Shaping an antibody interface against a bacterial DUF2795 protein

The target was a bacterial DUF2795 domain-containing protein: MTRGLGGNSPANVQKYLSGVGYPADKQDLIEAARRNDAPDEVMQTIRKLPEDHYGGPQDVMKGYGEIE

The starting antibody Fv, numbered sequentially along each chain, was: VH: EVQLLESGGGLVQPGGSLRLSCAASGFTFSNHQMSWVRQAPGKGLEWVSSITSRLGLTYYADSVKGRFTISRDNSKNTLYLQMNSLRAEDTAVYYCARFPKSSSDSPDGRGVWGQGTTVTVSS VL: QAVLTQPASLSASPGASASLTCTLRSGFSERINYVYWYQQKPGSPPQYLLRYRSDSNKQQGSGVPSRFSGSKDASANAGILLISGLQSEDEADYYCMIRLGMGWVFGGGTKLTVL

Folding the sequences together gives this model.
């Protein structure tokens, strides 16, 4: 819940991952967010994701739960 | 020094079970995906299974799905492979491996292998 | 043959170069992305050599000399390991590895002989 405030909410971060082809590594997520003009706060959230690879958006959603 | 040390191999009959362990040291185990790779006598390398660092998501080669279970205990820096319903074709040296990270240039993103433990499935 | 094909053997003279290929089988929609290379000597576990995606995204393994390098042949959907200035200790088996889906695939390996 506290993680969802402002531009860092999982739902908001996921908007900037539109167009990602899964399975994806973290670099693919970073590149997609950049193409979608993600602000720095969103980029930092993506970089803090715990895994190197993700099988789909559901796995990325679980990853946000392990940040901080 | 980064180390991976496997144990738990041995001789087992077809249909039997074994549990392999891999003790990790010299790096932050909980930040790395971990894998098992096997090598049958005189053959090449075959990926068996992987488990993600913190989410605990598991993946298996088709040849072992439903028979093998990978797990980890990050508090003990230990990786496990539970092998059930063993077959003669499961005979191999089993390596614990940390595969390289694709998203990091840091030294702790480099690949590391253990020495392996031998599993022999024979009547 | 497997998803990922390597020549079974290759020979080269000391001081020469060896180029080891790793080809993803046709019929896959995926293109080779990151290619990982390992060296294995008889009686020993594999050792990580390097990974390669592009000249701006690559990593040398710990203690691996710069005469080992990676590249790709995009038209052949292949990774390449180049070993220059071959030395007798480079005689070994060499494996490539890629990620495919959420799993991993090794090539069949190339035995490099240095004579």
């Amino acid at each position: 819940m506290t993680r969802g405030l402002g531009g860092n909410s999982p739902a908001n971060v996921q908007k900037y991952l539109s167009g990602v082809g899964y399975p994806a590594d973290k670099q693919d997520l970073i590149e997609a967010a950049r193409r979608n003009d993600a602000p720095d706060e969103v980029m930092q959230t993506i970089r803090k994701l715990p895994e190197d690879h993700y099988g789909g958006p559901q796995d990325v959603m679980k990853g946000y739960g392990e940040i901080e | 020094e980064v180390q991976l040390l496997e144990s738990g191999g041995g001789l087992v009959q077809p249909g039997g079970s074994l549990r392999l362990s891999c003790a990790a040291s010299g790096f932050t185990f909980s930040n790395h995906q971990m894998s098992w790779v096997r090598q049958a006598p005189g053959k090449g390398l075959e990926w068996v299974s992987s488990i993600t660092s913190r989410l605990g998501l598991t993946y298996y080669a088709d040849s072992v799905k439903g028979r093998f279970t990978i797990s980890r205990d990050n508090s003990k820096n230990t990786l496990y492979l539970q092998m059930n319903s063993l077959r003669a074709e499961d005979t191999a040296v089993y390596y614990c491996a940390r595969f390289p990270k694709s998203s990091s240039d840091s030294p702790d993103g480099r690949g590391v292998w253990g020495q392996g433990t031998t599993v022999t499935v024979s009547s | 043959q497997a998803v990922l094909t390597q020549p079974a053997s290759l020979s080269a003279s000391p001081g020469a170069s060896a180029s080891l290929t790793c080809t993803l089988r046709s019929g896959f929609s995926e293109r080779i992305n990151y290619v990982y290379w390992y060296q294995q000597k008889p009686g020993s576990p594999p050792q990580y050599l390097l990974r390669y995606r592009s000249d701006s995204n690559k990593q040398q393994g710990s203690g691996v000399p710069s005469r080992f390098s990676g590249s790709k042949d995009a038209s052949a959907n292949a990774g390449i390991l180049l070993i220059s200035g071959l030395q007798s200790e480079d005689e070994a088996d060499y494996y490539c590895m890629i990620r495919l889906g959420m799993g991993w695939v090794f090539g069949g390996g190339t035995k490099l002989t240095v004579l």

All structures and binding effects described here were predicted by a model, and none was measured experimentally.

The first design combined heavy-chain S53N + light-chain R99I. Per the model, the pair probably impaired recognition of the target severely. In the parent sequence, heavy-chain Ser53 in CDR-H2 hydrogen bonded to target Glu51 and the backbone of Pro50, while light-chain Arg99 in CDR-L3 lay against target His53 and hydrogen bonded to it. The variant could not be placed reliably on the target. An isoleucine side chain cannot hydrogen bond, but either swap could have caused the loss.

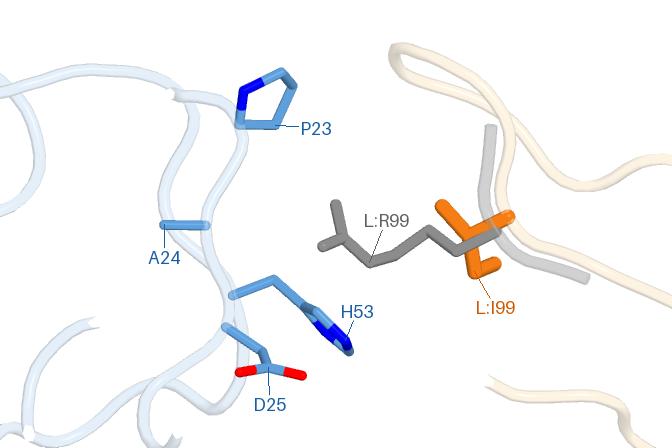
Light-chain R99I is overlaid on the parent pose near target Pro23, Ala24, Asp25 and His53, with the old side chain gray, the new one orange and target residues blue. Only one of the repeated predictions is pictured each time, with dashes for its possible hydrogen bonds; the text counts only contacts that most of the models share.

When heavy-chain T52K + light-chain R99Q were made, predicted binding went down sharply. Heavy-chain Thr52 in CDR-H2 had rested against target Glu51, and light-chain Arg99 had held target His53. Lysine might seem a natural partner for glutamate, but no dependable complex emerged to show such a pairing, and the effects of the two swaps could not be separated.

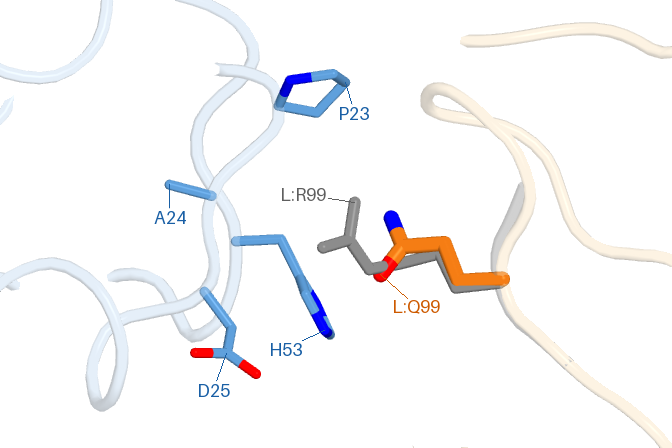
Light-chain R99Q is overlaid on the parent pose near target Pro23, Ala24, Asp25 and His53.

With heavy-chain T52I + L57D installed, the antibody was predicted to be a far inferior binder. These CDR-H2 positions had touched target Glu51 and Asp59, respectively. The new arrangement was uncertain, although an aspartate beside Asp59 would plausibly be repelled, and isoleucine offered Glu51 no polar partner.

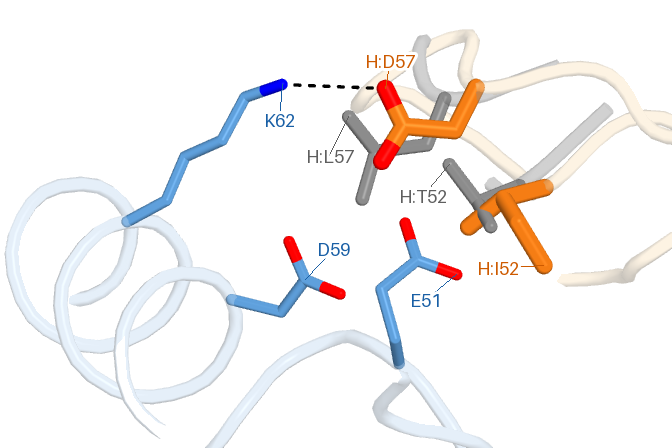
Heavy-chain T52I + L57D are shown with target Glu51, Asp59 and Lys62.

For light-chain R53K, the computed verdict was roughly neutral for binding. Light-chain Arg53 in CDR-L2 had formed a salt bridge with target Glu31, whereas lysine kept the charge but made no lasting contact. That bridge apparently contributed little in this setting. With nothing gained, the parent sequence was retained.

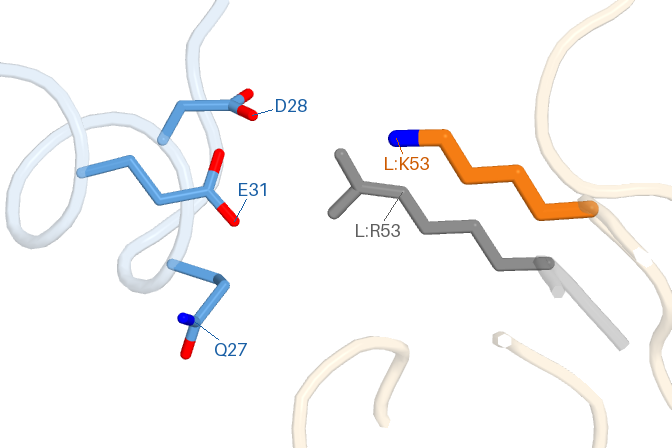
Light-chain R53K is shown with target Gln27, Asp28 and Glu31.

Following heavy-chain L57Y + K101R, the modelled complex was much less stable. Heavy-chain Leu57 had leaned on target Asp59, and Lys101 in CDR-H3 on target Asp52. Both replacements were bulkier, so crowding was a possible cause, but the variant's position was too uncertain to confirm it.

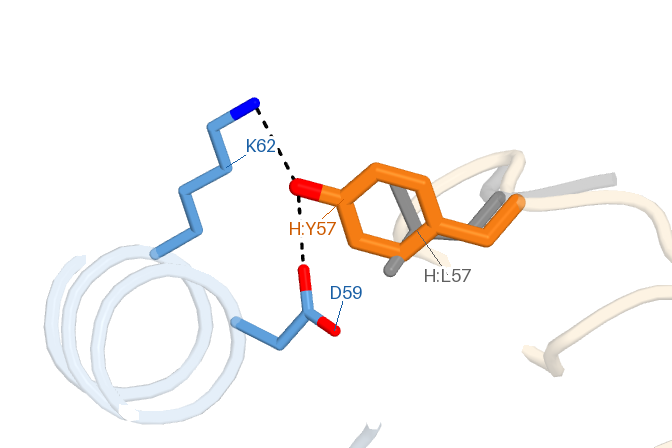
Heavy-chain L57Y is shown with target Asp59 and Lys62.

With heavy-chain S53N + S103R, the antibody appeared in the model to bind far less tightly. Heavy-chain Ser53 had hydrogen bonded to target Pro50 and Glu51, and Ser103 in CDR-H3 to target Asp52. No trustworthy binding arrangement was found. Serine lets a loop approach closely while still forming hydrogen bonds, and either larger residue may have prevented that approach.

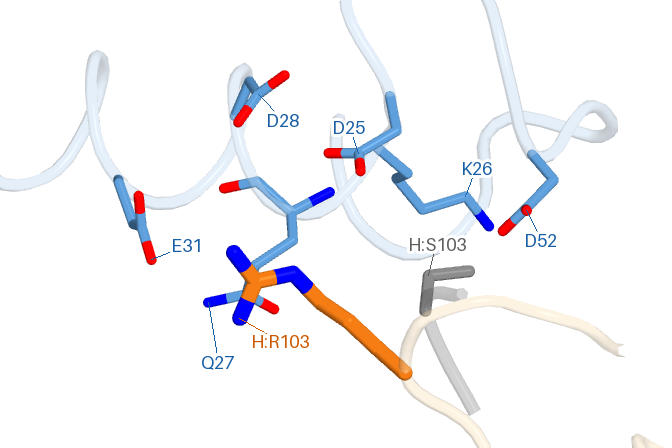
Heavy-chain S103R is overlaid on the parent pose near target Asp25, Lys26, Gln27, Asp28, Glu31 and Asp52.

Per the model, heavy-chain N31S probably enhanced recognition of the target. Heavy-chain Asn31 in CDR-H1 had made no persistent contact, and serine only grazed target Pro50, while heavy-chain Arg54 lost its contact with that proline. These small changes did not explain the gain. The swap was carried forward into the parent sequence.

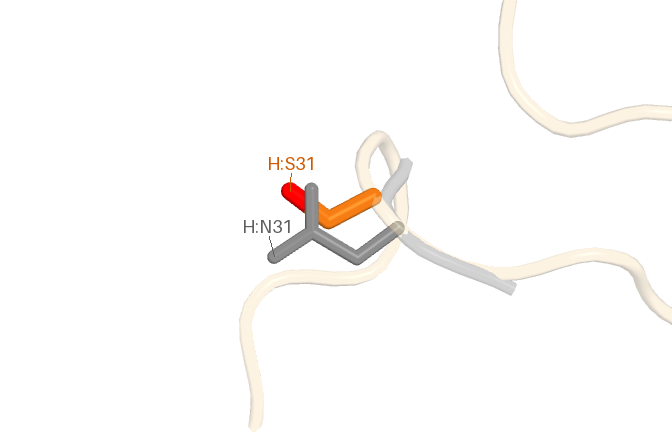
Heavy-chain N31S is shown, with no target residue near enough to draw.

When light-chain R53K was made in this parent sequence, predicted binding went down. Here light-chain Arg53 had bridged both Asp28 and Glu31 of the target. Lysine merely brushed Asp28, and light-chain Trp104 lost its contact with target His53. The arginine had apparently become more useful as it engaged more of the acidic surface, and it was kept.

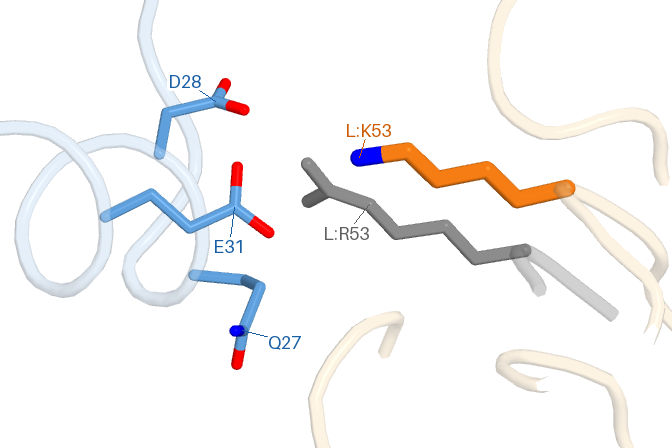
Light-chain R53K is shown beside target Gln27, Asp28 and Glu31.

With light-chain Y34S installed, the antibody was predicted to be a superior binder. Light-chain Tyr34 in CDR-L1 had pressed against target Asp25, which serine scarcely reached. Other residues made new contacts, however. Light-chain Arg53 formed a salt bridge with Asp25, heavy-chain Ser102 settled against the same aspartate, and light-chain Asn57 hydrogen bonded to target Gln27. Removing the aromatic ring probably opened the carboxylate to better partners. This design became the parent sequence.

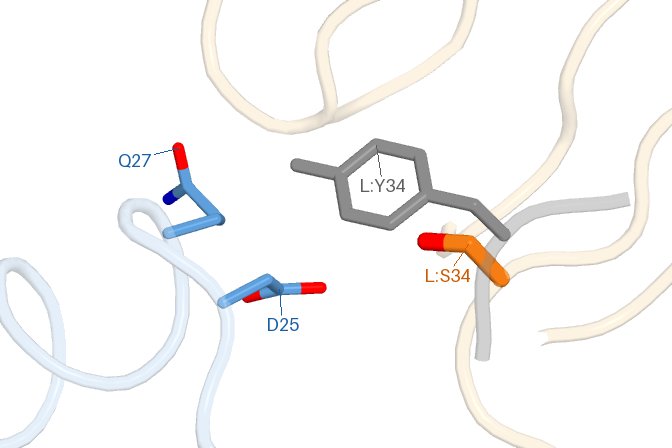
Light-chain Y34S is shown with target Asp25 and Gln27.

For light-chain R53K in the updated parent sequence, the computed verdict was strongly destabilizing for binding. Light-chain Arg53 by then bridged target Asp25, Asp28 and Glu31 and lay along Gln27, and the lysine variant had no well-defined placement. Arginine's broad guanidinium group can engage several carboxylates more readily than lysine's compact amine. This plausibly explained why the same swap grew costlier as the network around it expanded.

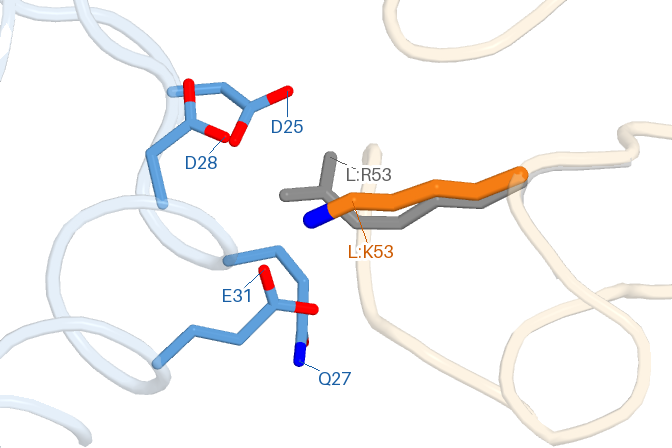
Light-chain R53K is overlaid on the parent pose near target Asp25, Gln27, Asp28 and Glu31.

Following heavy-chain T52H + L57N, the modelled complex was more stable. Histidine preserved threonine's contact with target Glu51 and added a hydrogen bond to the backbone of target His53. Asparagine hydrogen bonded to target Asp59, where leucine had only rested against it. Both swaps seemed to suit this polar surface, although neither could be credited alone. Both entered the parent sequence.

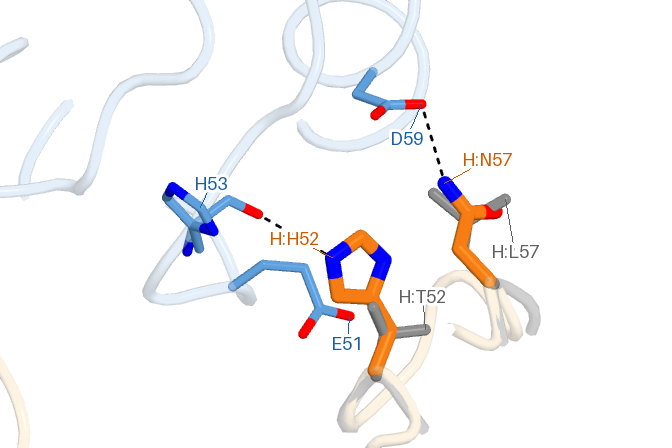
Heavy-chain T52H + L57N are shown with target Glu51, His53 and Asp59.

With heavy-chain R54P, the antibody appeared in the model to bind much less tightly. Heavy-chain Arg54 in CDR-H2 had contacted target Pro50 and Glu66, formed a salt bridge with Glu68, and hydrogen bonded through its own backbone to Glu51. The variant gave no reliable complex. Proline lacks both the charge and the backbone amide hydrogen, and its ring may also have distorted the loop.

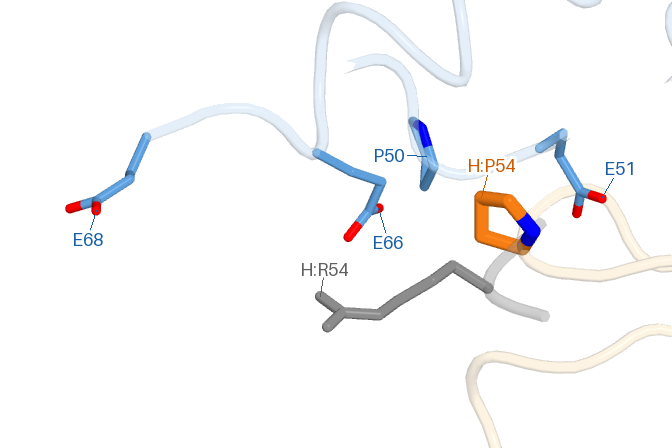
Heavy-chain R54P is shown with target Pro50, Glu51, Glu66 and Glu68.

Per the model, heavy-chain S103K probably impaired recognition of the target greatly. In this parent sequence, heavy-chain Ser103 nestled against target Lys26 and Gln27. Lysine made only glancing contact with target Gln27 and Asp52, and light-chain Asn57 lost its hydrogen bond to Gln27. A long, positive side chain may have fitted poorly beside target Lys26, consistent with the earlier design containing heavy-chain S103R.

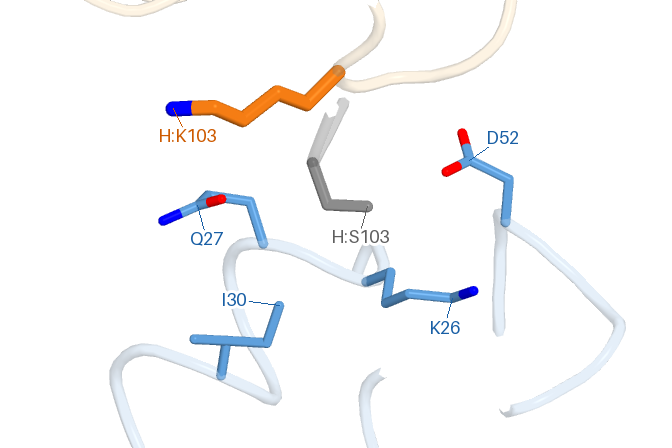
Heavy-chain S103K is shown with target Lys26, Gln27, Ile30 and Asp52.

When light-chain R99S was made, predicted binding fell steeply. Arginine's hold on target His53 gave way to serine touching target Pro23 and hydrogen bonding to its backbone, and the antibody shifted. Heavy-chain His52, Leu55 and Ser102 gained interactions with target Asp59, Lys62 and Asp25, respectively. However, heavy-chain Ser53 and Ser102 lost their hydrogen bonds to the target backbone at Pro50 and Gln27, and heavy-chain Arg54 left target Glu66. Light-chain Arg99 therefore seemed to help position the whole interface.

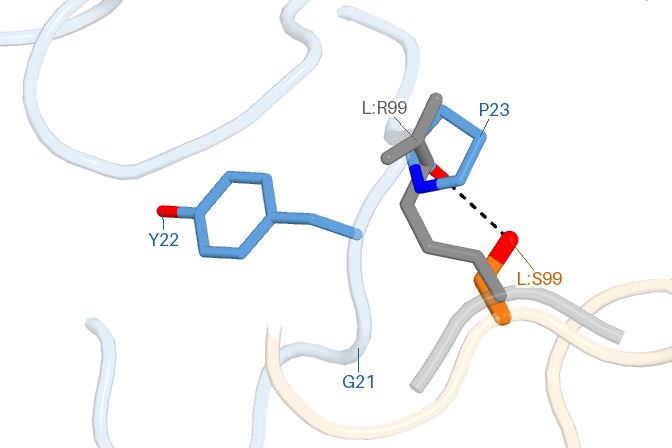
Light-chain R99S is shown with target Gly21, Tyr22 and Pro23, with the parent antibody overlaid on the new pose.

With light-chain R53T installed, the antibody was predicted to be a markedly inferior binder. Threonine made no sustained contact, giving up the salt bridges to target Asp25, Asp28 and Glu31. Heavy-chain Ser102 also lost its bond to the backbone of target Gln27, and heavy-chain Ser103 parted from target Lys26. New hydrogen bonds from heavy-chain Asn57 to target Lys62 and from heavy-chain Ser102 to target Asp25 apparently could not make up for a short, neutral residue facing the acidic cluster.

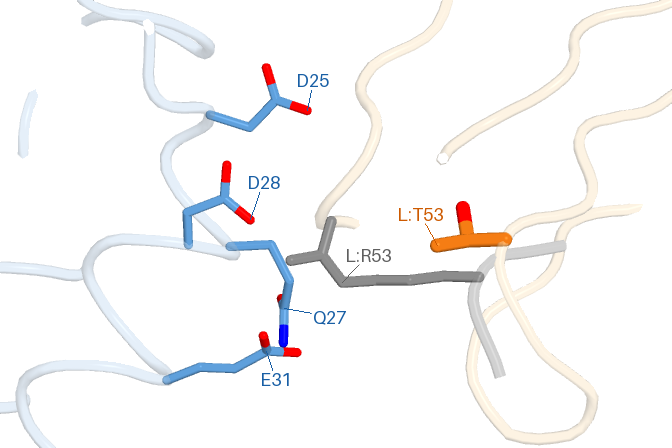
Light-chain R53T is shown with target Asp25, Gln27, Asp28 and Glu31.

For heavy-chain H52K + N57W, the computed verdict was strongly destabilizing for binding. Lysine reproduced histidine's contacts with target Glu51 and the His53 backbone. Tryptophan lay against target Asp59 and Lys62 but lacked asparagine's hydrogen bond, and contact with target Glu66 passed from heavy-chain Arg54 to Leu55. Trading a polar bond for bulk was a plausible cause, although lysine, present in an earlier unfavorable pair too, could have contributed.

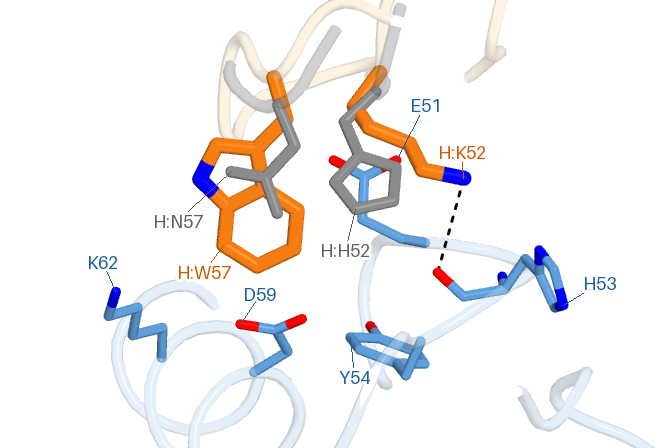
Heavy-chain H52K + N57W are shown with target Glu51, His53, Tyr54, Asp59 and Lys62.

Following light-chain N33Y, the modelled complex was far less stable. Light-chain Asn33 in CDR-L1 had hydrogen bonded to target Asp28. The variant could not be positioned with any certainty, but the large ring may have broken that bond or crowded the acidic cluster.

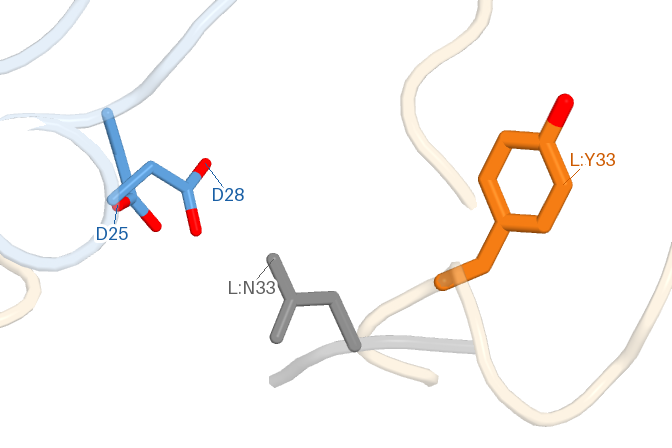
Light-chain N33Y is shown with target Asp25 and Asp28.

The best design carried heavy-chain N31S + T52H + L57N and light-chain Y34S. It was predicted to bind far better than the starting antibody, and its interface was modelled with confidence.

Its sequence was: VH: EVQLLESGGGLVQPGGSLRLSCAASGFTFSSHQMSWVRQAPGKGLEWVSSIHSRLGNTYYADSVKGRFTISRDNSKNTLYLQMNSLRAEDTAVYYCARFPKSSSDSPDGRGVWGQGTTVTVSS VL: QAVLTQPASLSASPGASASLTCTLRSGFSERINSVYWYQQKPGSPPQYLLRYRSDSNKQQGSGVPSRFSGSKDASANAGILLISGLQSEDEADYYCMIRLGMGWVFGGGTKLTVL

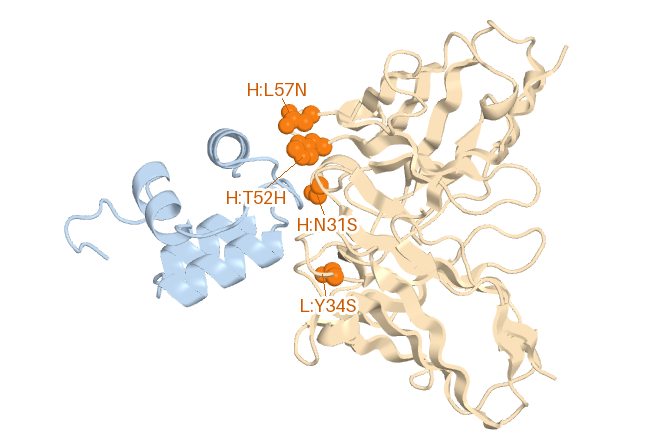
The final complex is shown with the target pale blue, the antibody pale orange and the side chains that differ from the start as orange spheres.

Against this largely acidic surface, the predictions favored well-placed arginines supported by compact polar residues. Light-chain Arg53 served the target's Asp25, Asp28 and Glu31, light-chain Arg99 held target His53, and heavy-chain Arg54 reached target Glu51, Glu66 and Glu68. Heavy-chain His52 and Asn57, favored as a pair, supplied hydrogen bonds, as did heavy-chain Ser53 and light-chain Asn33. Serine was preferred at heavy-chain positions 31 and 103 and at light-chain position 34, where it seemed to leave room for neighboring contacts. Heavy-chain Leu55 and Ser102 and light-chain Asn57 and Met102 also carried the interface, although they were never varied.

The predictions disfavored replacing those arginines, even with lysine at light-chain position 53 once its network had formed. They also argued against a long, positive side chain at heavy-chain position 103 and tyrosine at light-chain positions 33 and 34. Paired swaps suggested, less firmly, avoiding acidic or aromatic residues at heavy-chain position 57. Overall, the predictions favored positive charge where it could reach the target's carboxylates, and small hydrogen-bonding side chains where the loops came close.